# Side-chain choices in a nanobody against a Brevundimonas toxin

How can a binder cover a greasy patch while accommodating the charges around it? The site on this Brevundimonas toxin is mostly helical, with leucine, valine, isoleucine and tyrosine side chains lying among several acidic ones. Burying nonpolar surface is generally favorable, but taking water away from a carboxylate is costly unless another partner replaces it.

The target sequence is: MSGYRLSKEASEDLVAIYIQGHDQFGPRQADRYQDELDALFRRLAASPGMARLRLEYDPPIRVFAFKAHVIVYDQEHDGVLIQRVRHGHEDWQGATGDERSEP

The starting binder, a 118-residue nanobody, is: EVQLVESGGGLVQPGGSLTLSCAASGFTFSESVMAWYRQAPGKKRELVAAITDSGTASYMDSVKGRFTISRDNAKNSVYLQMNSLRAEDTAVYYCARLRGPLLRADSWGQGTLVTVSS

This is the structural model for those sequences.
């Protein structure tokens, strides 16, 4: 069964997101959002091509927008590696300078 | 068996400071996300701060700038430095381990009471 892994940076991103969700919306909503992210990551692992490979970046990446966040990931042999989970696509765009196309 | 033991609670005046400690055993501490929660009388337990295995700290807005979470992997311990304490900080403080990408607390300590009172 395909699955996902988190980079060290993605793990840190998720902790920050959880704290922010707790602060802004409370524990039930923060937990629910983490459940939604887990489900999304499993969907990406099952169908890595859900977002196209963006060759305009170096290295190339896949980017999927979900609610207030952008998921940066790579396909692996048996799933995906979640590289970053950033707030809005502006946060991750600053590293490359490229404009992202909407799916 | 996972064990988390909090200490350092006590009575302190508003504006005062206190350091809480949490000694951990029974799991690979250096690979775990650790957190402090608190529970005031009649309220649900709420998150205060979390620290990743790499030492990256995050704080609730209500404590940001006043509290500092830290860890010492050699001592299997996590700490909460609390400064500029207010009456609303009165609570039982719990150390917790957060598991997996879902970041659910799966282990808790017994708690240590902090009372901020004139």
């Amino acid at each position: 069964m395909s699955g996902y892994r988190l980079s060290k940076e993605a793990s840190e991103d998720l902790v920050a997101i959880y704290i922010q969700g707790h602060d802004q919306f409370g524990p039930r909503q923060a937990d629910r959002y983490q459940d939604e992210l887990d489900a999304l990551f499993r969907r990406l692992a099952a169908s890595p091509g859900m977002a196209r490979l963006r060759l305009e970046y170096d290295p190339p990446i896949r980017v999927f927008a979900f609610k207030a966040h952008v998921i940066v990931y790579d396909q692996e042999h048996d799933g995906v590696l979640i590289q970053r989970v950033r707030h809005g696509h502006e946060d991750w765009q600053g590293a490359t300078g490229d404009e992202r196309s909407e799916p | 068996e996972v064990q988390l033991v909090e200490s350092g609670g006590g009575l302190v005046q508003p504006g005062g400071s206190l350091t809480l400690s949490c000694a951990a055993s029974g799991f690979t501490f250096s690979e775990s996300v650790m957190a402090w929660y608190r529970q005031a009388p009649g309220k649900k337990r709420e998150l205060v701060a979390a620290i990743t295995d790499s030492g990256t700290a995050s704080y609730m807005d209500s404590v940001k700038g006043r509290f500092t979470i830290s860890r010492d992997n050699a001592k299997n311990s996590v700490y909460l430095q609390m400064n500029s304490l207010r009456a609303e900080d009165t609570a039982v403080y719990y150390c917790a381990r957060l598991r997996g990408p879902l970041l659910r607390a799966d282990s808790w300590g017994q708690g240590t009471l902090v009372t901020v009172s004139s």

Every structure and binding outcome here is predicted, not measured. Numbering is sequential along each chain and follows no antibody scheme.

At the start, the binder's CDR2 loop and nearby framework lie along the target helix from Glu12 to Asp23, while its CDR3 loop reaches from that helix to the target's Asp31, Asp35 and Asp38. Each variant makes one substitution in the reference, the best design so far, and is compared with it.

1. What happens with R104G, which removes a CDR3 arginine that rests against the target's Asp31 and forms salt bridges with Asp31 and Asp35? Predicted affinity decreases sharply, and the starting design remains the reference. No reliable bound arrangement emerges. Losing the charge pairs is a likely cause, and glycine may also loosen the loop.

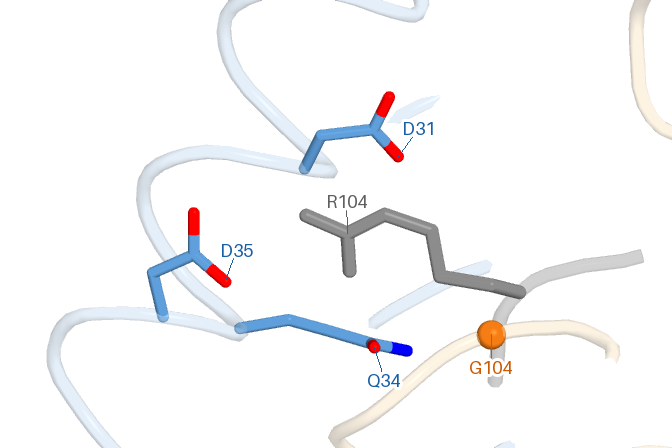
R104G is shown near Asp31, Gln34 and Asp35, with the old side chain gray, the new residue orange and the target's residues blue. The close-ups each come from a single predicted structure, whose polar contacts are dashed; a bond that most other predictions lack is treated as absent in the text.

2. The binder's Leu103, in CDR3, nestles against the target's Leu14, Val15 and Tyr18, so how does L103Y fare? It is expected to hurt and is set aside. Tyrosine touches target Ser11 and Val15 and hydrogen-bonds to Ser11, but leaves Leu14 and Tyr18. Binder Leu102 gains a backbone hydrogen bond to target Gln34, while some framework packing on target His22 and Asp23 disappears, suggesting that the ring shifts the binder.

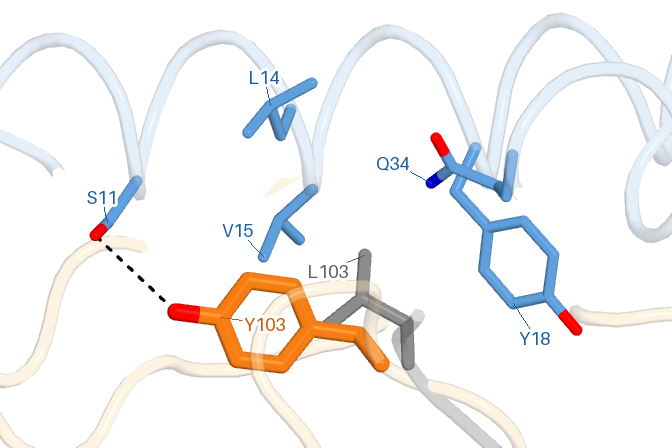
L103Y is shown with target Ser11, Leu14, Val15, Tyr18 and Gln34.

3. What does L102H do to a CDR3 position where leucine contacts the target's Asp38? Predicted affinity increases, and this variant becomes the reference. Histidine keeps that contact and also meets target Asp35, forming a hydrogen bond with it. A polar ring plausibly suits these acidic neighbors better than a hydrocarbon does.

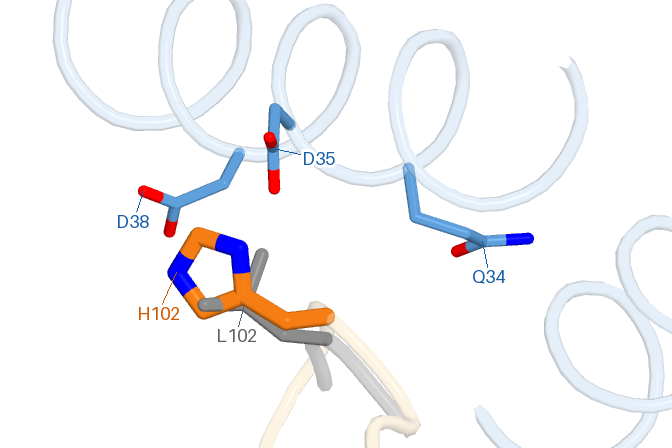
L102H appears beside target Gln34, Asp35 and Asp38.

4. Binder Ser58, in CDR2, touches the target's Ile19, so what follows from S58W? The variant is expected to be a much weaker binder, and serine stays. Tryptophan spreads over target Val15, Ala16 and Ile19, so the contacts alone do not explain the decline. Its bulk may be hard to accommodate against the helix.

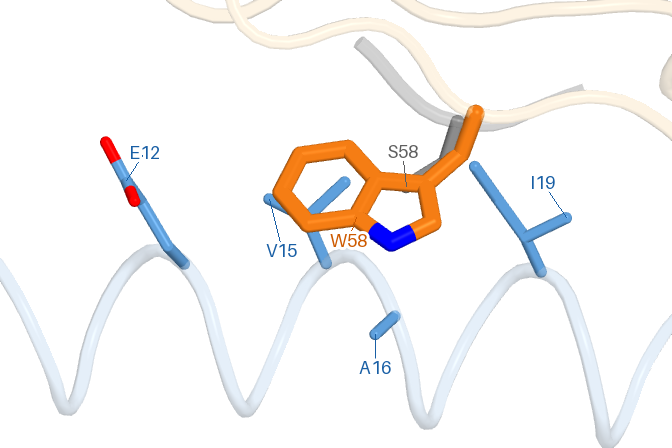
S58W is drawn with target Glu12, Val15, Ala16 and Ile19.

5. How does T56A turn out, given that this CDR2 threonine both touches and hydrogen-bonds to the target's Glu12? The substitution is expected to help and is carried forward. Alanine still lies against Glu12, without the hydrogen bond. Perhaps that bond does not repay the cost of stripping water from its partners.

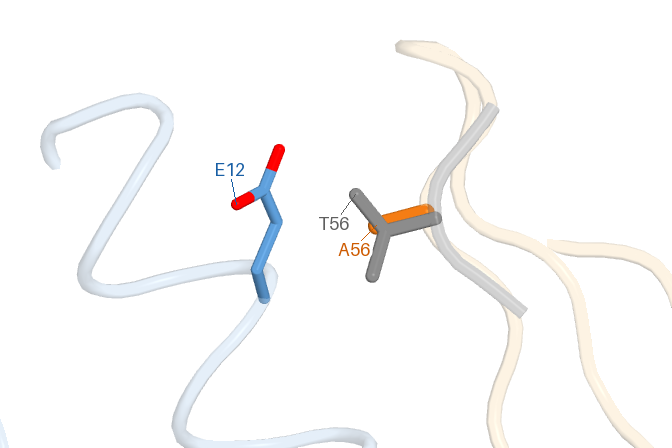
T56A is shown next to target Glu12.

6. The binder's Ala50, in CDR2, only grazes the target's Val15 and Ile19, so what comes of A50T? Predicted affinity decreases greatly, and alanine is retained. The variant has no dependable modelled complex. Light contact need not mean spare room, and a branched side chain with a hydroxyl may fit poorly here.

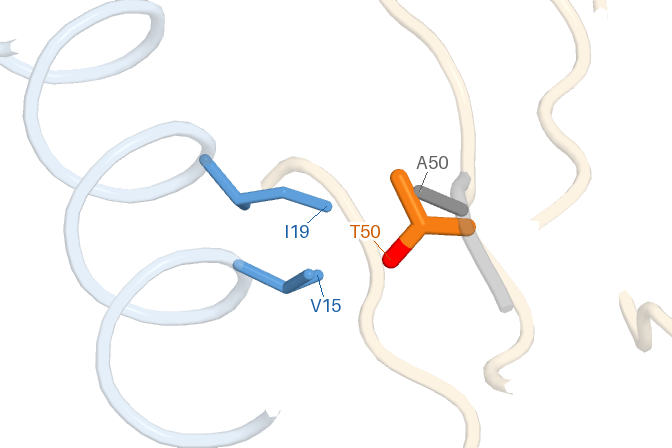
A50T appears with target Val15 and Ile19.

7. What if R104V puts valine where the binder's arginine pairs with the target's Asp31 and Asp35? This is expected to hurt badly, leaving the reference unchanged. The binder cannot be placed with confidence, probably because a short hydrocarbon offers the acids neither charge nor hydrogen bonds.

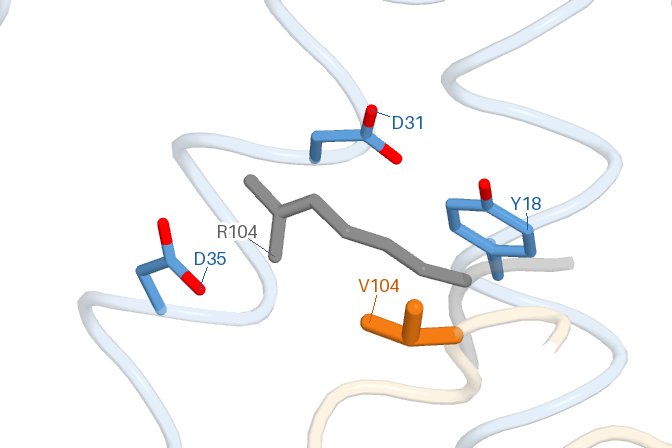
R104V is drawn beside target Tyr18, Asp31 and Asp35.

8. Binder Leu103 contacts target Leu14, Val15 and Tyr18, now with a backbone hydrogen bond to Tyr18, so what does L103I bring? A far weaker binder is expected, and leucine stays. No convincing complex is predicted. The two side chains are isomers, which points to shape: isoleucine branches closer to the backbone and may not settle into the same space.

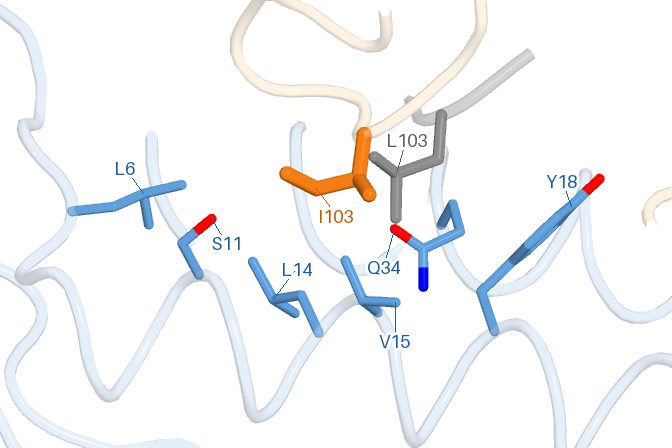
L103I is shown among target Leu6, Ser11, Leu14, Val15, Tyr18 and Gln34.

9. How does a polar amide fare when R104N replaces the arginine bridging to the target's Asp31 and Asp35? Predicted affinity decreases steeply, and the variant is dropped. Its position on the target is uncertain. Asparagine can donate hydrogen bonds, but its shorter reach and lack of charge likely make it a poor partner for these acids.

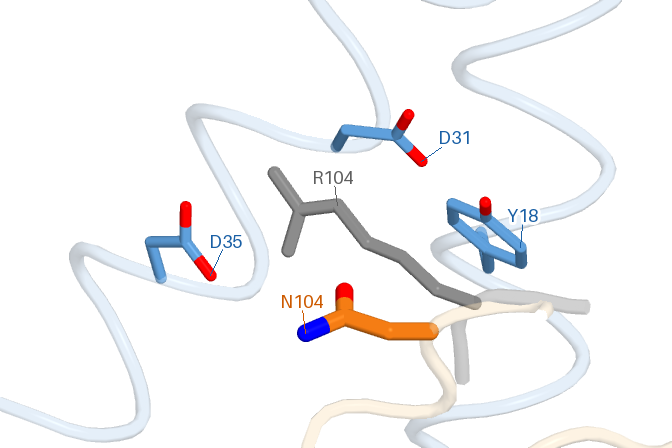
R104N appears near target Tyr18, Asp31 and Asp35.

10. What is the effect of S58V, at the binder serine that meets the target's Ile19? It is expected to hurt considerably and is not kept. Valine reaches target Val15, Ala16 and Ile19, but the binder's framework Met60 loses contact with target His22 and Asp23. The new local packing may come at the price of displacing the framework.

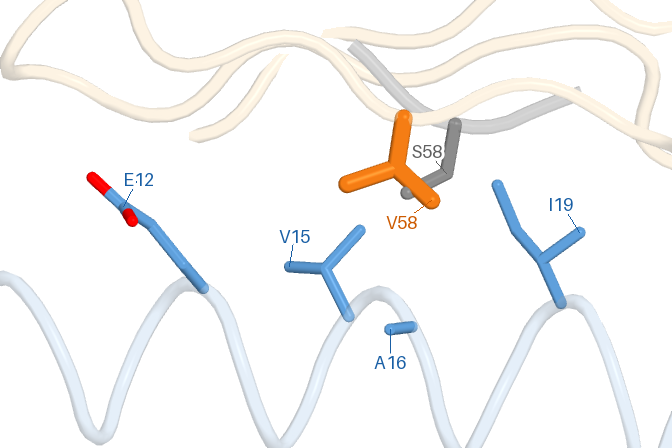
S58V is shown with target Glu12, Val15, Ala16 and Ile19.

11. Thr52 of the binder's CDR2 lies against the target's Glu12 and Val15, so where does T52E lead? The variant is expected to bind much more weakly, and threonine remains. The prediction settles on no trustworthy arrangement. Repulsion from Glu12 and burial of a charge beside Val15 are both plausible causes.

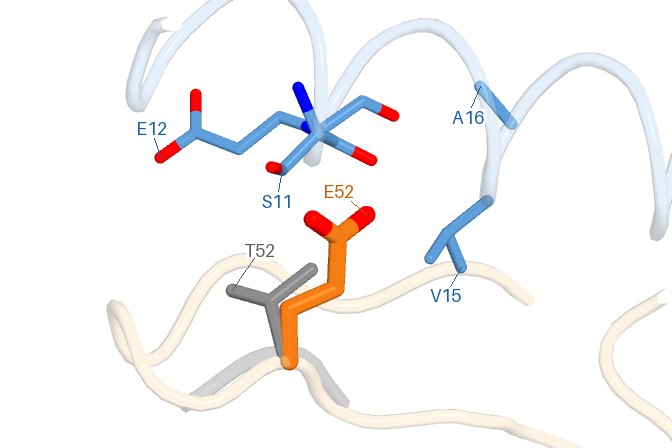
T52E is laid onto the earlier design's pose, with target Ser11, Glu12, Val15 and Ala16.

12. What does R104K do, swapping one positive side chain for another where arginine leans on target Asp31 and pairs with both Asp31 and Asp35? Predicted affinity decreases by a wide margin, so arginine stays. Lysine keeps the salt bridge to Asp35 but loses both interactions with Asp31. Charge alone seems insufficient, and arginine's broad, flat guanidinium group may supply reach and packing that lysine cannot.

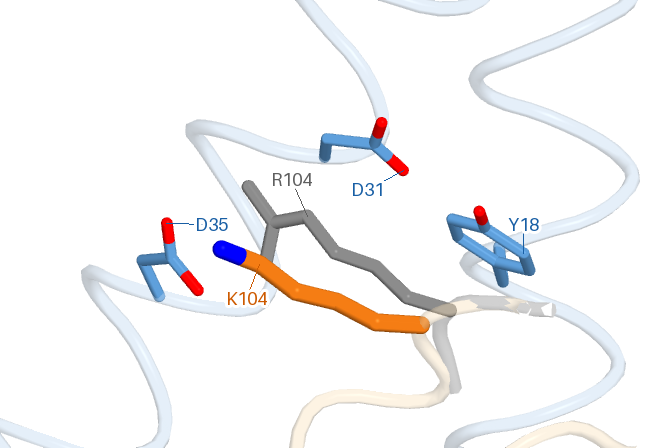
R104K is drawn with target Tyr18, Asp31 and Asp35.

13. With Ala56 now in the binder and its Ser58 still touching target Ile19, how does S58W fare? It is again expected to hurt severely and is discarded. This time no credible complex forms in the prediction. Trimming the nearby threonine apparently does not make tryptophan any easier to fit.

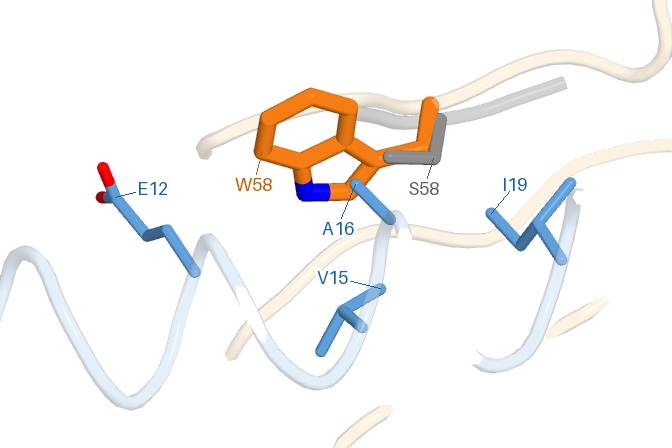
S58W appears beside target Glu12, Val15, Ala16 and Ile19.

14. The binder's Gly100, in CDR3, makes no consistent contact with the target, so what results from G100M? The variant is expected to be a stronger binder and becomes the reference. Methionine lies against target Leu6, Ser11 and Leu14, and binder Pro101 gains a backbone hydrogen bond to target Gln34. Binder Leu103 loses its backbone bond to target Tyr18, and binder Arg104 loses its salt bridge to target Asp31 while still touching it. Newly buried nonpolar surface probably outweighs those losses.

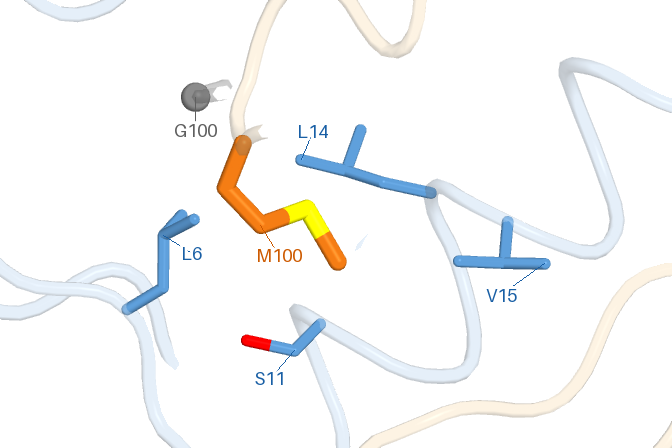
G100M is shown with target Leu6, Ser11, Leu14 and Val15.

15. What changes when T52V trades hydroxyl for methyl at the binder threonine touching target Glu12 and Val15? Predicted affinity is essentially unchanged, and the reference keeps threonine. Valine makes the same contacts. Taken with the glutamate variant, this suggests that a compact, uncharged shape matters more than the hydroxyl.

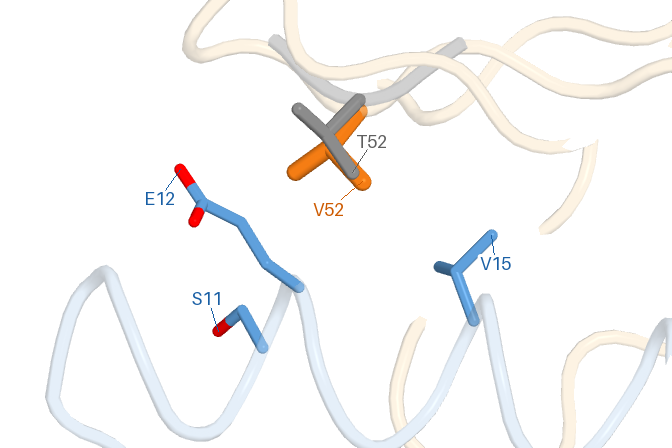
T52V is drawn near target Ser11, Glu12 and Val15.

16. How does L103Y behave alongside the binder's Met100, replacing the leucine that sits on target Leu14, Val15 and Tyr18? Predicted affinity decreases sharply, and leucine is retained. Tyrosine keeps those contacts and hydrogen-bonds to target Ser11. However, Met100 comes away from target Ser11 and Leu14, and binder Pro101 loses its bond to target Gln34. The ring and the methionine appear to compete for space.

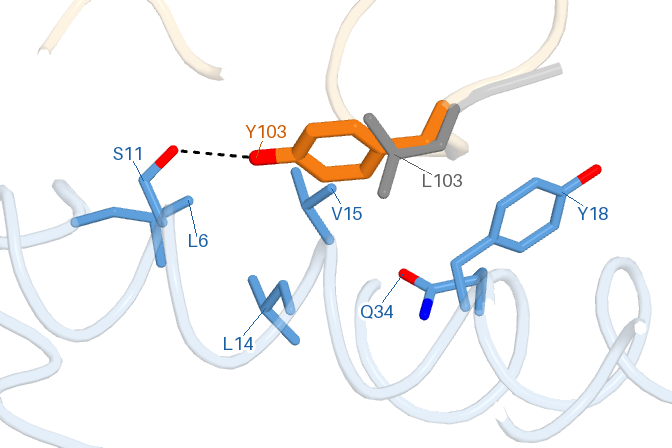
L103Y appears among target Leu6, Ser11, Leu14, Val15, Tyr18 and Gln34.

17. Ser54 in the binder's CDR2 touches target Lys8 and hydrogen-bonds to target Glu12, so what does S54T do? Predicted binding stays about level, and serine is kept. Threonine preserves both interactions, presumably because it also carries a hydroxyl and its extra methyl adds little.

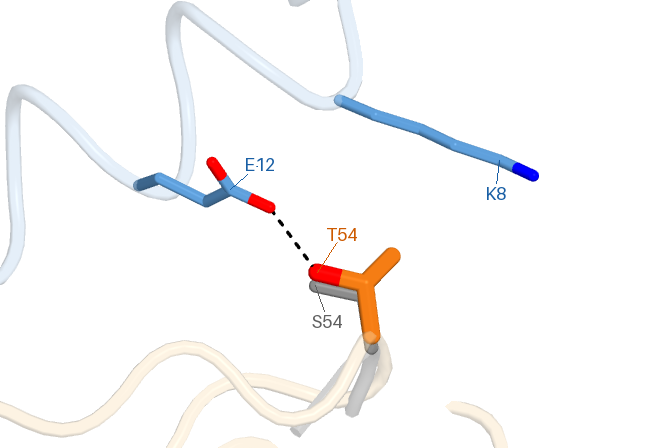
S54T is shown beside target Lys8 and Glu12.

18. What about S58N, which puts an amide where the binder's serine contacts target Ile19? It is expected neither to help nor to hurt, and is not adopted. Asparagine touches target Val15, Ala16 and Ile19, as valine and the first tryptophan variant do. The difference may therefore lie in the side chain itself, which is polar, modest in size and unbranched next to the backbone.

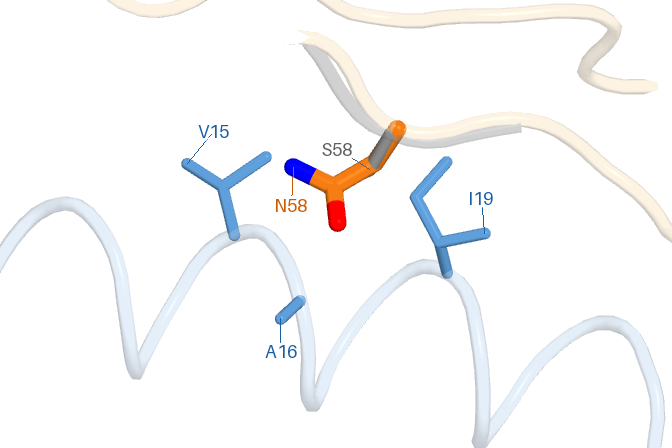
S58N is drawn with target Val15, Ala16 and Ile19.

19. Binder His102 hydrogen-bonds to target Asp35 and touches both Asp35 and Asp38, so what happens when H102L restores leucine? Predicted affinity is about the same, and histidine stays. Leucine contacts only Asp38, but binder Arg104 regains its salt bridge to target Asp31. That may offset the lost hydrogen bond, which would make histidine's earlier advantage dependent on its neighbors.

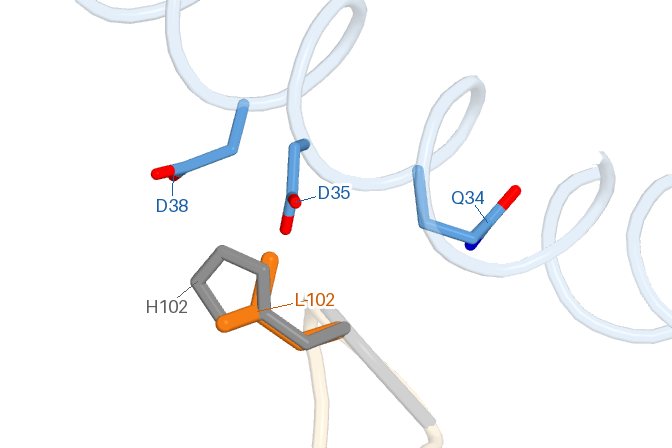
H102L appears with target Gln34, Asp35 and Asp38.

The best design overall carries T56A+G100M+L102H. It is expected to be a much stronger binder than the start, and its interface is predicted with confidence.

Its sequence is: EVQLVESGGGLVQPGGSLTLSCAASGFTFSESVMAWYRQAPGKKRELVAAITDSGAASYMDSVKGRFTISRDNAKNSVYLQMNSLRAEDTAVYYCARLRMPHLRADSWGQGTLVTVSS

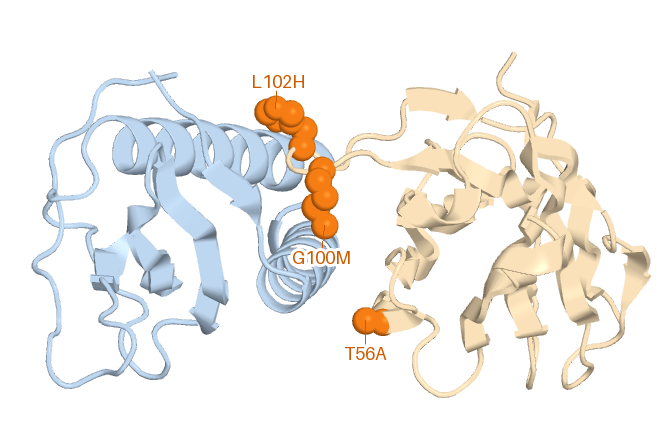
The whole final complex shows the target in pale blue and the binder in pale orange, with side chains that differ from the start as orange spheres.

What, then, does this target want from a binder? In CDR3, the predictions favor arginine at 104 facing the target's Asp31 and Asp35, where even lysine falls far short. They favor leucine at 103 against target Leu14, Val15 and Tyr18, and methionine over glycine at 100 to extend the nonpolar contact toward target Leu6. Histidine at 102 suits the acidic edge, although leucine does about as well once the other substitutions are present.

In CDR2, the predictions favor compact, uncharged side chains: alanine at 50 and 56, threonine or valine at 52, serine or threonine at 54 to hydrogen-bond with target Glu12, and serine or asparagine at 58. The binder's Val33 touches target Val15, and its framework Leu47, Met60 and Asp61 cover the target helix from Tyr18 to Asp23, though no variant tests these positions.

The choices to avoid, by the same predictions, are replacing the binder's Arg104, or placing tyrosine or isoleucine at 103, glutamate at 52, threonine at 50, or valine or tryptophan at 58. Touching more of the target does not by itself raise predicted affinity, so each new contact has to be weighed against what it may displace.